The target is a bacterial protein containing a DUF1801 domain, and the sequence here may be only one domain of it. The site is a mostly helical surface with a hydrophobic patch flanked by charged side chains. The binder is an antibody Fv, with heavy (HC) and light (LC) chains numbered sequentially rather than by an antibody scheme.

Target sequence: MKSVEVDKYLADLDPDRKAALETIRSLIFDTIPGVVETMKYRMPTYELEDVVCAVASQKHYMSLYMDTFLVEKYRSTLGNLDIGKSCIRFKRINDLPLNIVKKILVETVKRKGRA

Starting Fv: VH: QVQLQQSGAELVKPGASVKISCKASGVTFTKYTYNWVKQRPGKGLEWIGQINLRYRYINYNGKFKGKATLTADKSSSTAYMQLSSLSSEDSAVYFCARGTRPDSLSTMGYWGQGTSVTVSS VL: DIQMTQTTSSLSASLGDRVTISCRASQDLDGDLNWYQQKPDGTVKLLIYYASKLQSGVPSRFSGSGSGTDYSLTISNLEQEDIATYFCQQGFSNVLTFGGGTKLEIK

Backbone model:
Amino acid sequence: MKSVEVDKYLADLDPDRKAALETIRSLIFDTIPGVVETMKYRMPTYELEDVVCAVASQKHYMSLYMDTFLVEKYRSTLGNLDIGKSCIRFKRINDLPLNIVKKILVETVKRKGRA
Amino acid sequence: QVQLQQSGAELVKPGASVKISCKASGVTFTKYTYNWVKQRPGKGLEWIGQINLRYRYINYNGKFKGKATLTADKSSSTAYMQLSSLSSEDSAVYFCARGTRPDSLSTMGYWGQGTSVTVSS
Amino acid sequence: DIQMTQTTSSLSASLGDRVTISCRASQDLDGDLNWYQQKPDGTVKLLIYYASKLQSGVPSRFSGSGSGTDYSLTISNLEQEDIATYFCQQGFSNVLTFGGGTKLEIK
Repeated sequence: MKSVEVDKYLADLDPDRKAALETIRSLIFDTIPGVVETMKYRMPTYELEDVVCAVASQKHYMSLYMDTFLVEKYRSTLGNLDIGKSCIRFKRINDLPLNIVKKILVETVKRKGRA
Repeated sequence: QVQLQQSGAELVKPGASVKISCKASGVTFTKYTYNWVKQRPGKGLEWIGQINLRYRYINYNGKFKGKATLTADKSSSTAYMQLSSLSSEDSAVYFCARGTRPDSLSTMGYWGQGTSVTVSS
Repeated sequence: DIQMTQTTSSLSASLGDRVTISCRASQDLDGDLNWYQQKPDGTVKLLIYYASKLQSGVPSRFSGSGSGTDYSLTISNLEQEDIATYFCQQGFSNVLTFGGGTKLEIK
């Protein structure tokens, strides 16, 4: 279920940032039926019982926050992106390999379901 | 019934450009990913890239950046690939292929018939 | 890029045989491996996805197995229509890559 608060967050972004985050939003809802969208820590956050991921538009880039273990597992496939411990930073949506993002989302959900 | 109809064979000169089309029918065009694949005799299959209008997303094999440009037209349900600065290495059969499901980015479930491009001096 | 190797480039078998085609990846694919059939007329079809899942409409005599870096396509009870070239393809990385293909001929 899409959050009105996230809608307001996205509406205030520059067109390129809004389009990028809308793409990620669509991928998350397509990948994880039943995911809950909220505004936590002033950013769009996606949860089943615990946080699955979050996304933010920062001053100079966008950040996608994901499971620490899985970001490390896929680090070599994420190209030249600036990768933190649990954070994937990108400037344009086409720099972000969406097939890898989808794999991380799927595996995050599977790990949580097993726990 | 998913069908991908590609444009006909092309005979072109070195240095020219060619644009290949892939018309989809039987499905909502914008929900799926359209991939392009090159096949030279004896070299097998090479993935060129993919485009998805729902995600406003284009992903290229780095080998084909600058060579291939992927576009799509919602109104005609057609994906396009343009090849520029053609050389003999570009002579091949080119396939378009659609993802199996709307969110499939790694699996090519349905394929067009292929388009032969011949670059001759 | 992930390199995909099909060591056997061509293979001959008799009708009714059980045939196994191998594919090896340069790194662990976590099961993200697909198989395609290309008929002599050039048409290409997806057979198997995610290592072992059968695509809709594909005969059950086709099966896939494997994990990690090693994968196989098995055709049981070989039929005349199975004359084709078979390609593996990894979906693990952001650059999709194919094996070199294995051409299957019937004696």

The HC faces the target's T23 to D30 stretch and the patch around L98, while the LC reaches target K73, Y74, T77 and K103. Every structure here is computed, as is every call on whether binding rises, falls or holds; nothing is measured.

## Round 1: HC Y57H

HC Y57, in CDR-H2, packs against target L98 and hydrogen-bonds to its backbone. Given Y57H, the binder is predicted to bind better, and this becomes the running best.

The histidine hydrogen-bonds to the backbone of target I93 and L96 and packs against I93 and L98. A compact ring with two nitrogens seems well suited to exposed backbone beside hydrophobic side chains.

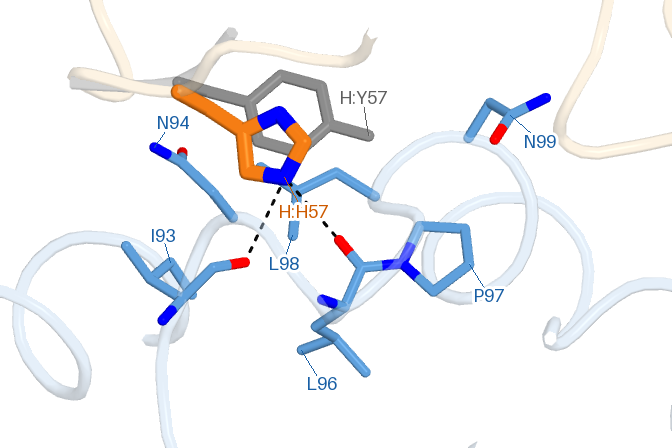
HC Y57H near target I93, L96 and L98, with the old side chain gray, the new one orange and target residues blue. Dashes in these pictures mark polar contacts in a single prediction; the text follows the consensus of the predictions, so the two can differ.

## Round 2: HC H57F and LC D32T

HC H57 holds those backbone bonds, and LC D32, in CDR-L1, forms a salt bridge with target K103. My read on H57F with D32T is a large loss of predicted affinity, so neither stays.

The model no longer places the Fv reliably. Phenylalanine cannot make histidine's hydrogen bonds and threonine lacks aspartate's charge, so either could be responsible.

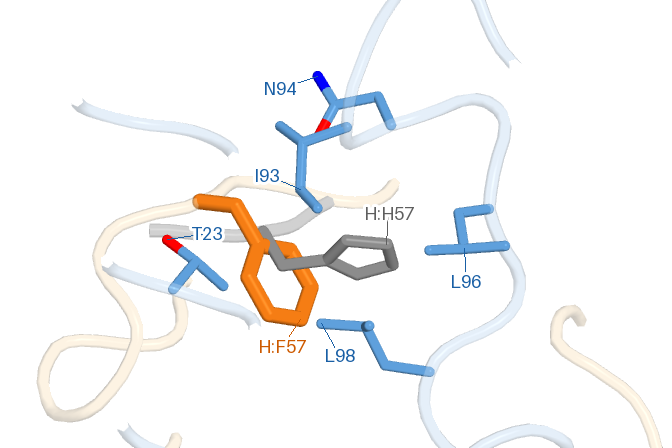
HC H57F with target I93, L96 and L98.

## Round 3: LC D30E

LC D30 pairs with target K73 but also sits near the like charge of target E107. The predicted verdict on D30E is essentially unchanged binding, and the aspartate is kept.

Glutamate retains both the salt bridge and the awkward neighbor, so the extra methylene apparently solves nothing.

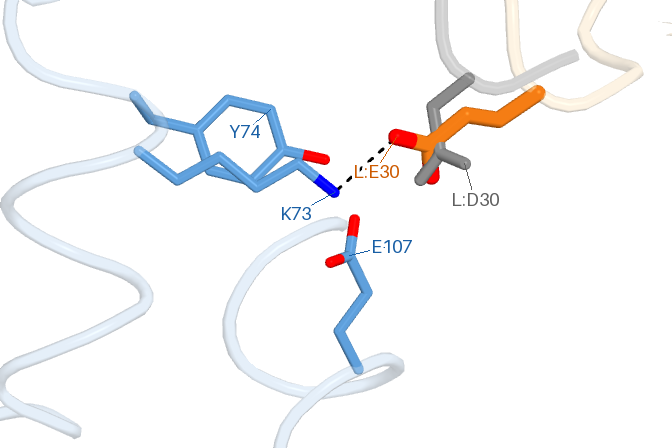
LC D30E with target K73, Y74 and E107.

## Round 4: HC R101S and LC D32Y

HC R101, in CDR-H3, lies close to another positive charge, target K102, while LC D32 still bridges to target K103. With R101S and D32Y, the Fv is expected to bind better, and both enter the running best.

HC S101 makes no lasting contact. LC Y32 packs along target K103 and hydrogen-bonds to E107, and HC S106 switches its hydrogen bond from target N99 to K103. Relief of repulsion and a ring against the lysine's aliphatic stem are both plausible gains, but I cannot separate them.

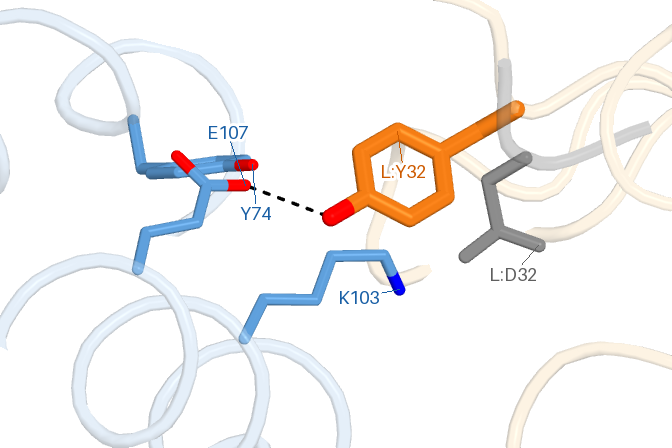
LC D32Y with target Y74, K103 and E107.

## Round 5: LC F92Y

LC F92, in CDR-L3, packs against target Y74 and T77. I read F92Y as a loss of modelled affinity, and phenylalanine stays.

Tyrosine keeps that packing and even adds a hydrogen bond to the backbone of target K73, while LC N94 loses touch with target I100. The contacts do not clearly explain the drop; perhaps the hydroxyl costs more to desolvate than its bond repays.

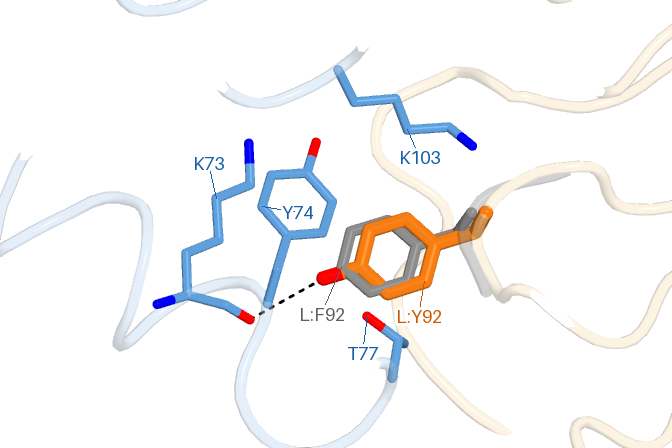
LC F92Y with target K73, Y74 and T77.

## Round 6: HC Q50F and HC R54Y

HC Q50 has no persistent target contact, whereas HC R54 forms a salt bridge with target D30. The computed verdict on Q50F with R54Y is sharply reduced binding, so both are dropped.

HC F50 also makes no lasting contact, and HC Y54 offers target D30 only a neutral hydrogen bond. HC H57 also loses its bond to target I93. The missing charge pair is a natural suspect, but the bulkier F50 could be disturbing the loop.

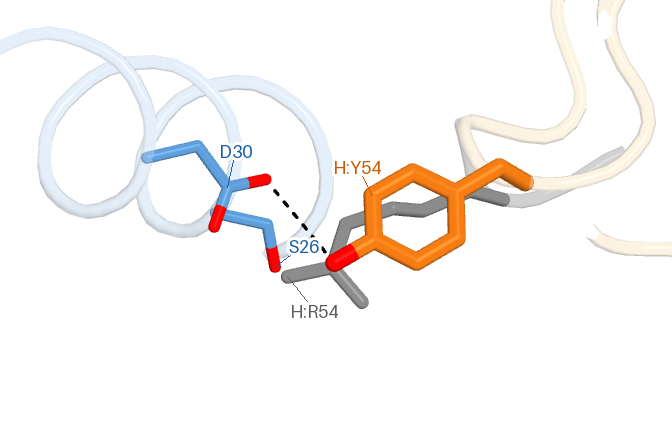
HC R54Y with target S26 and D30.

## Round 7: LC N94M

LC N94 hydrogen-bonds to the backbone of target T77, bonds to target N99 through its own backbone, and packs against P97 and I100. Given N94M, the Fv is predicted to bind far worse, and the running best stands.

No dependable pose emerges. Methionine is longer and lacks the amide, so it probably fits poorly in this tight, partly polar spot.

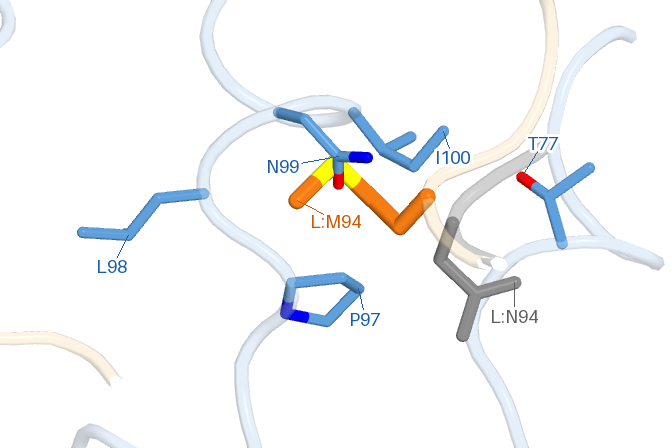
LC N94M, overlaid on the earlier design's pose, with target T77, P97, N99 and I100.

## Round 8: HC Y55R

HC Y55 packs against target T23, S26, L27 and L98, hydrogen-bonds to target D30, and bonds through its backbone to T23. My read on Y55R is a steep fall in predicted affinity, so tyrosine remains.

The docking becomes uncertain. Arginine could in principle pair with target D30, but a flexible, charged chain is presumably a poor replacement for a ring lying against leucines.

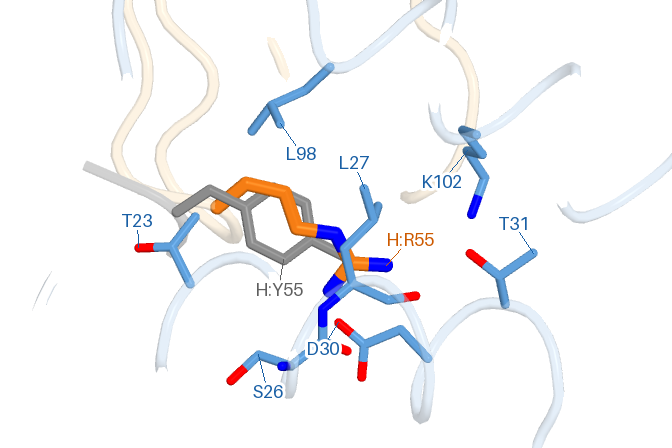
HC Y55R, overlaid on the earlier design's pose, with target T23, L27, D30 and L98.

## Round 9: HC Y55S

The same HC tyrosine spans the distance from target L98 to D30. The predicted verdict on Y55S is greatly reduced binding, and it is set aside.

Again the complex is poorly defined. Serine keeps a hydroxyl, but is probably too short to reach the aspartate or cover the leucines.

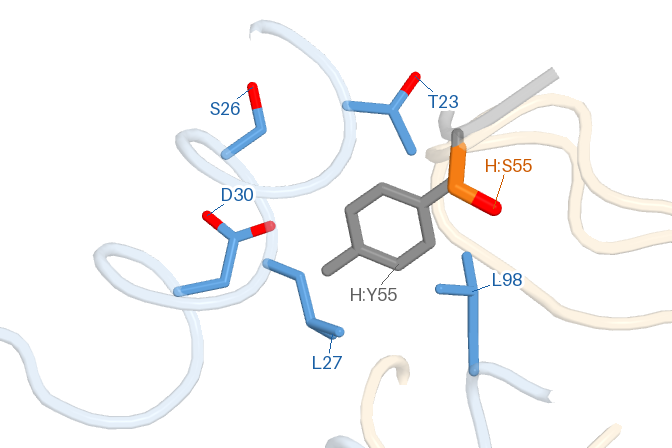
HC Y55S, overlaid on the earlier design's pose, with target S26, L27, D30 and L98.

## Round 10: HC Y55N and LC Y32K

HC Y55 rests against target L27 and L98, and LC Y32 engages target K103 and E107. With Y55N and Y32K, the Fv is expected to bind much worse, and neither is kept.

The model finds no convincing placement. Both rings are gone, and the new lysine would put a positive charge beside target K103, so the blame cannot be assigned from this pair.

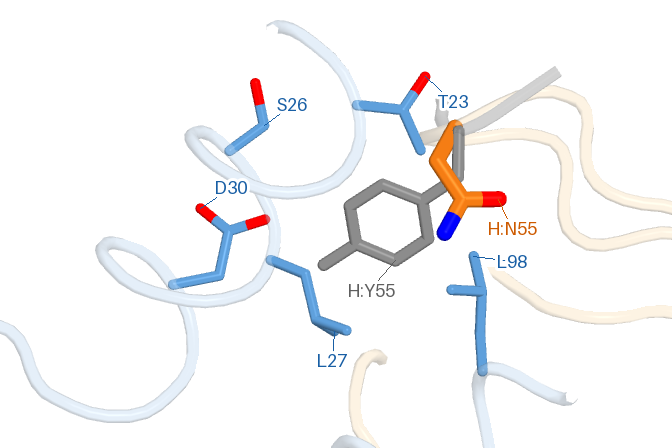
HC Y55N, overlaid on the earlier design's pose, with target T23, L27, D30 and L98.

## Round 11: LC Y32T

LC Y32 lies along target K103 with its hydroxyl at E107. I read Y32T as a loss of modelled affinity, so tyrosine stays.

Threonine hydrogen-bonds to target K103 but gives up the packing and the E107 bond, which suggests that the ring's area and reach matter. The pose survives, hinting that HC H57F contributed to the collapse in round 2, although the backgrounds differ.

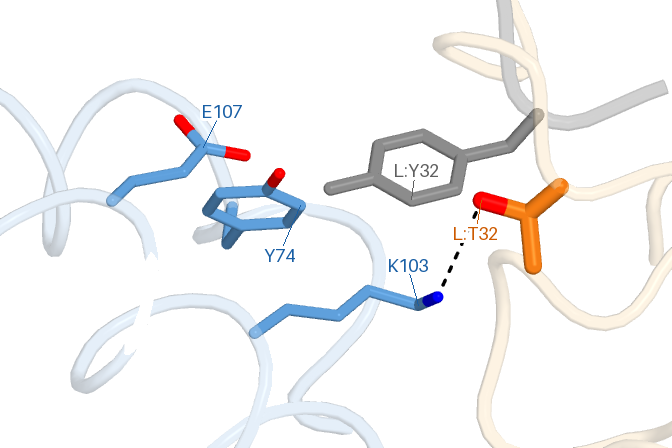
LC Y32T with target Y74, K103 and E107.

## Round 12: HC Y55N

Here only HC Y55 changes, with its packing on target T23, S26, L27 and L98 and its bond to D30. The computed verdict on Y55N is severely reduced binding, leaving the running best intact.

The pose is again unreliable, so this substitution alone could account for round 10. Arginine, serine and asparagine can all hydrogen-bond, which points to the aromatic ring as what they lack.

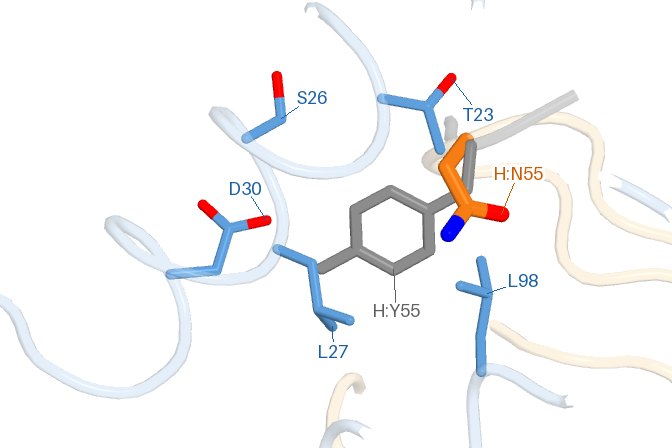
HC Y55N alone, overlaid on the earlier design's pose, with target S26, L27, D30 and L98.

## Round 13: HC L105F

HC L105, in CDR-H3, packs against target N99 and K102. Given L105F, the binder is predicted to bind better, and it becomes the running best.

Phenylalanine keeps both contacts and also reaches target L98. The larger ring probably covers more of the hydrophobic patch that HC Y55 and H57 already share.

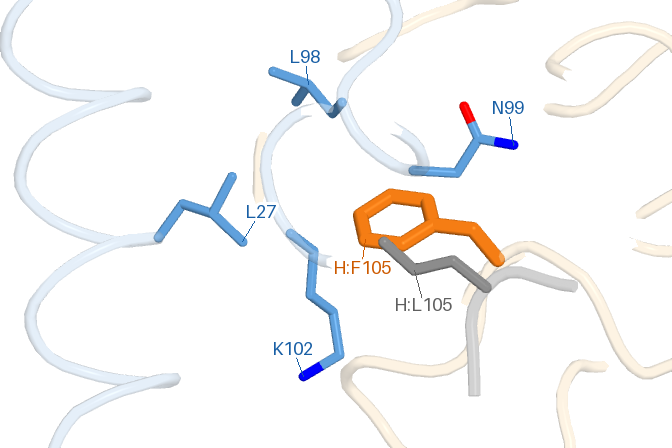
HC L105F with target L27, L98, N99 and K102.

## Round 14: LC G31K

LC G31 makes no sustained contact with the target. My read on G31K is no real difference in predicted affinity, and glycine is retained.

The lysine finds no stable partner either, consistent with a position outside the contact surface.

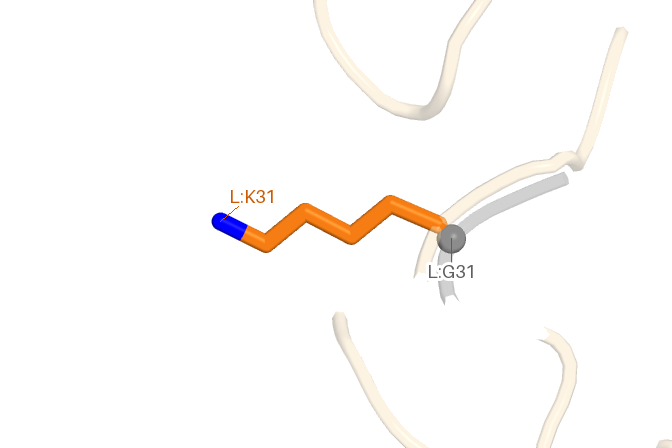
LC G31K, with no target residue near enough to be drawn.

## What the target wants

The best design overall is that of round 13, carrying HC Y57H, R101S and L105F and LC D32Y. It is predicted to bind far better than the start, with a confidently modelled interface.

Final Fv: VH: QVQLQQSGAELVKPGASVKISCKASGVTFTKYTYNWVKQRPGKGLEWIGQINLRYRHINYNGKFKGKATLTADKSSSTAYMQLSSLSSEDSAVYFCARGTSPDSFSTMGYWGQGTSVTVSS VL: DIQMTQTTSSLSASLGDRVTISCRASQDLDGYLNWYQQKPDGTVKLLIYYASKLQSGVPSRFSGSGSGTDYSLTISNLEQEDIATYFCQQGFSNVLTFGGGTKLEIK

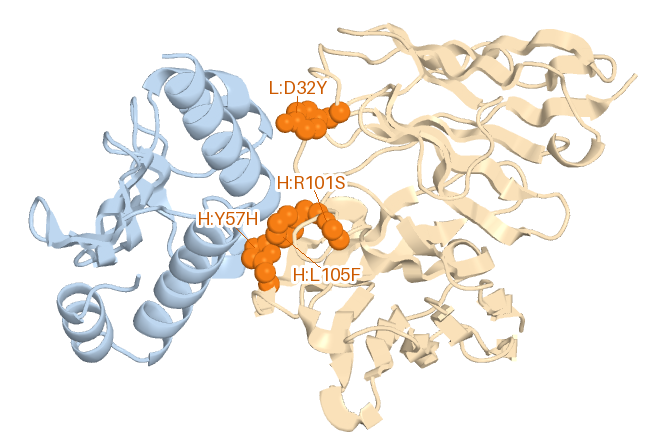
The whole final complex, with the target pale blue, the binder pale orange and the side chains that differ from the start as orange spheres.

The predictions favor rings gathered around target L98: tyrosine at HC 55, which also reaches target D30; histidine at HC 57, to bond with the backbone of target I93 and L96; and phenylalanine at HC 105. On the LC, they favor tyrosine at 32 for target K103 and E107, phenylalanine at 92 against target Y74 and T77, and asparagine at 94 beside target P97.

The best model keeps salt bridges from HC R54 to target D30, HC D103 to target K102, and LC D30 to target K73, where glutamate serves about as well. A neutral HC 101 may help beside target K102, though it is never tested alone.

The predictions argue against trading HC Y55 or LC Y32 for non-aromatic polar residues, putting methionine at LC 94, or adding a hydroxyl at LC 92, even though it makes an extra hydrogen bond.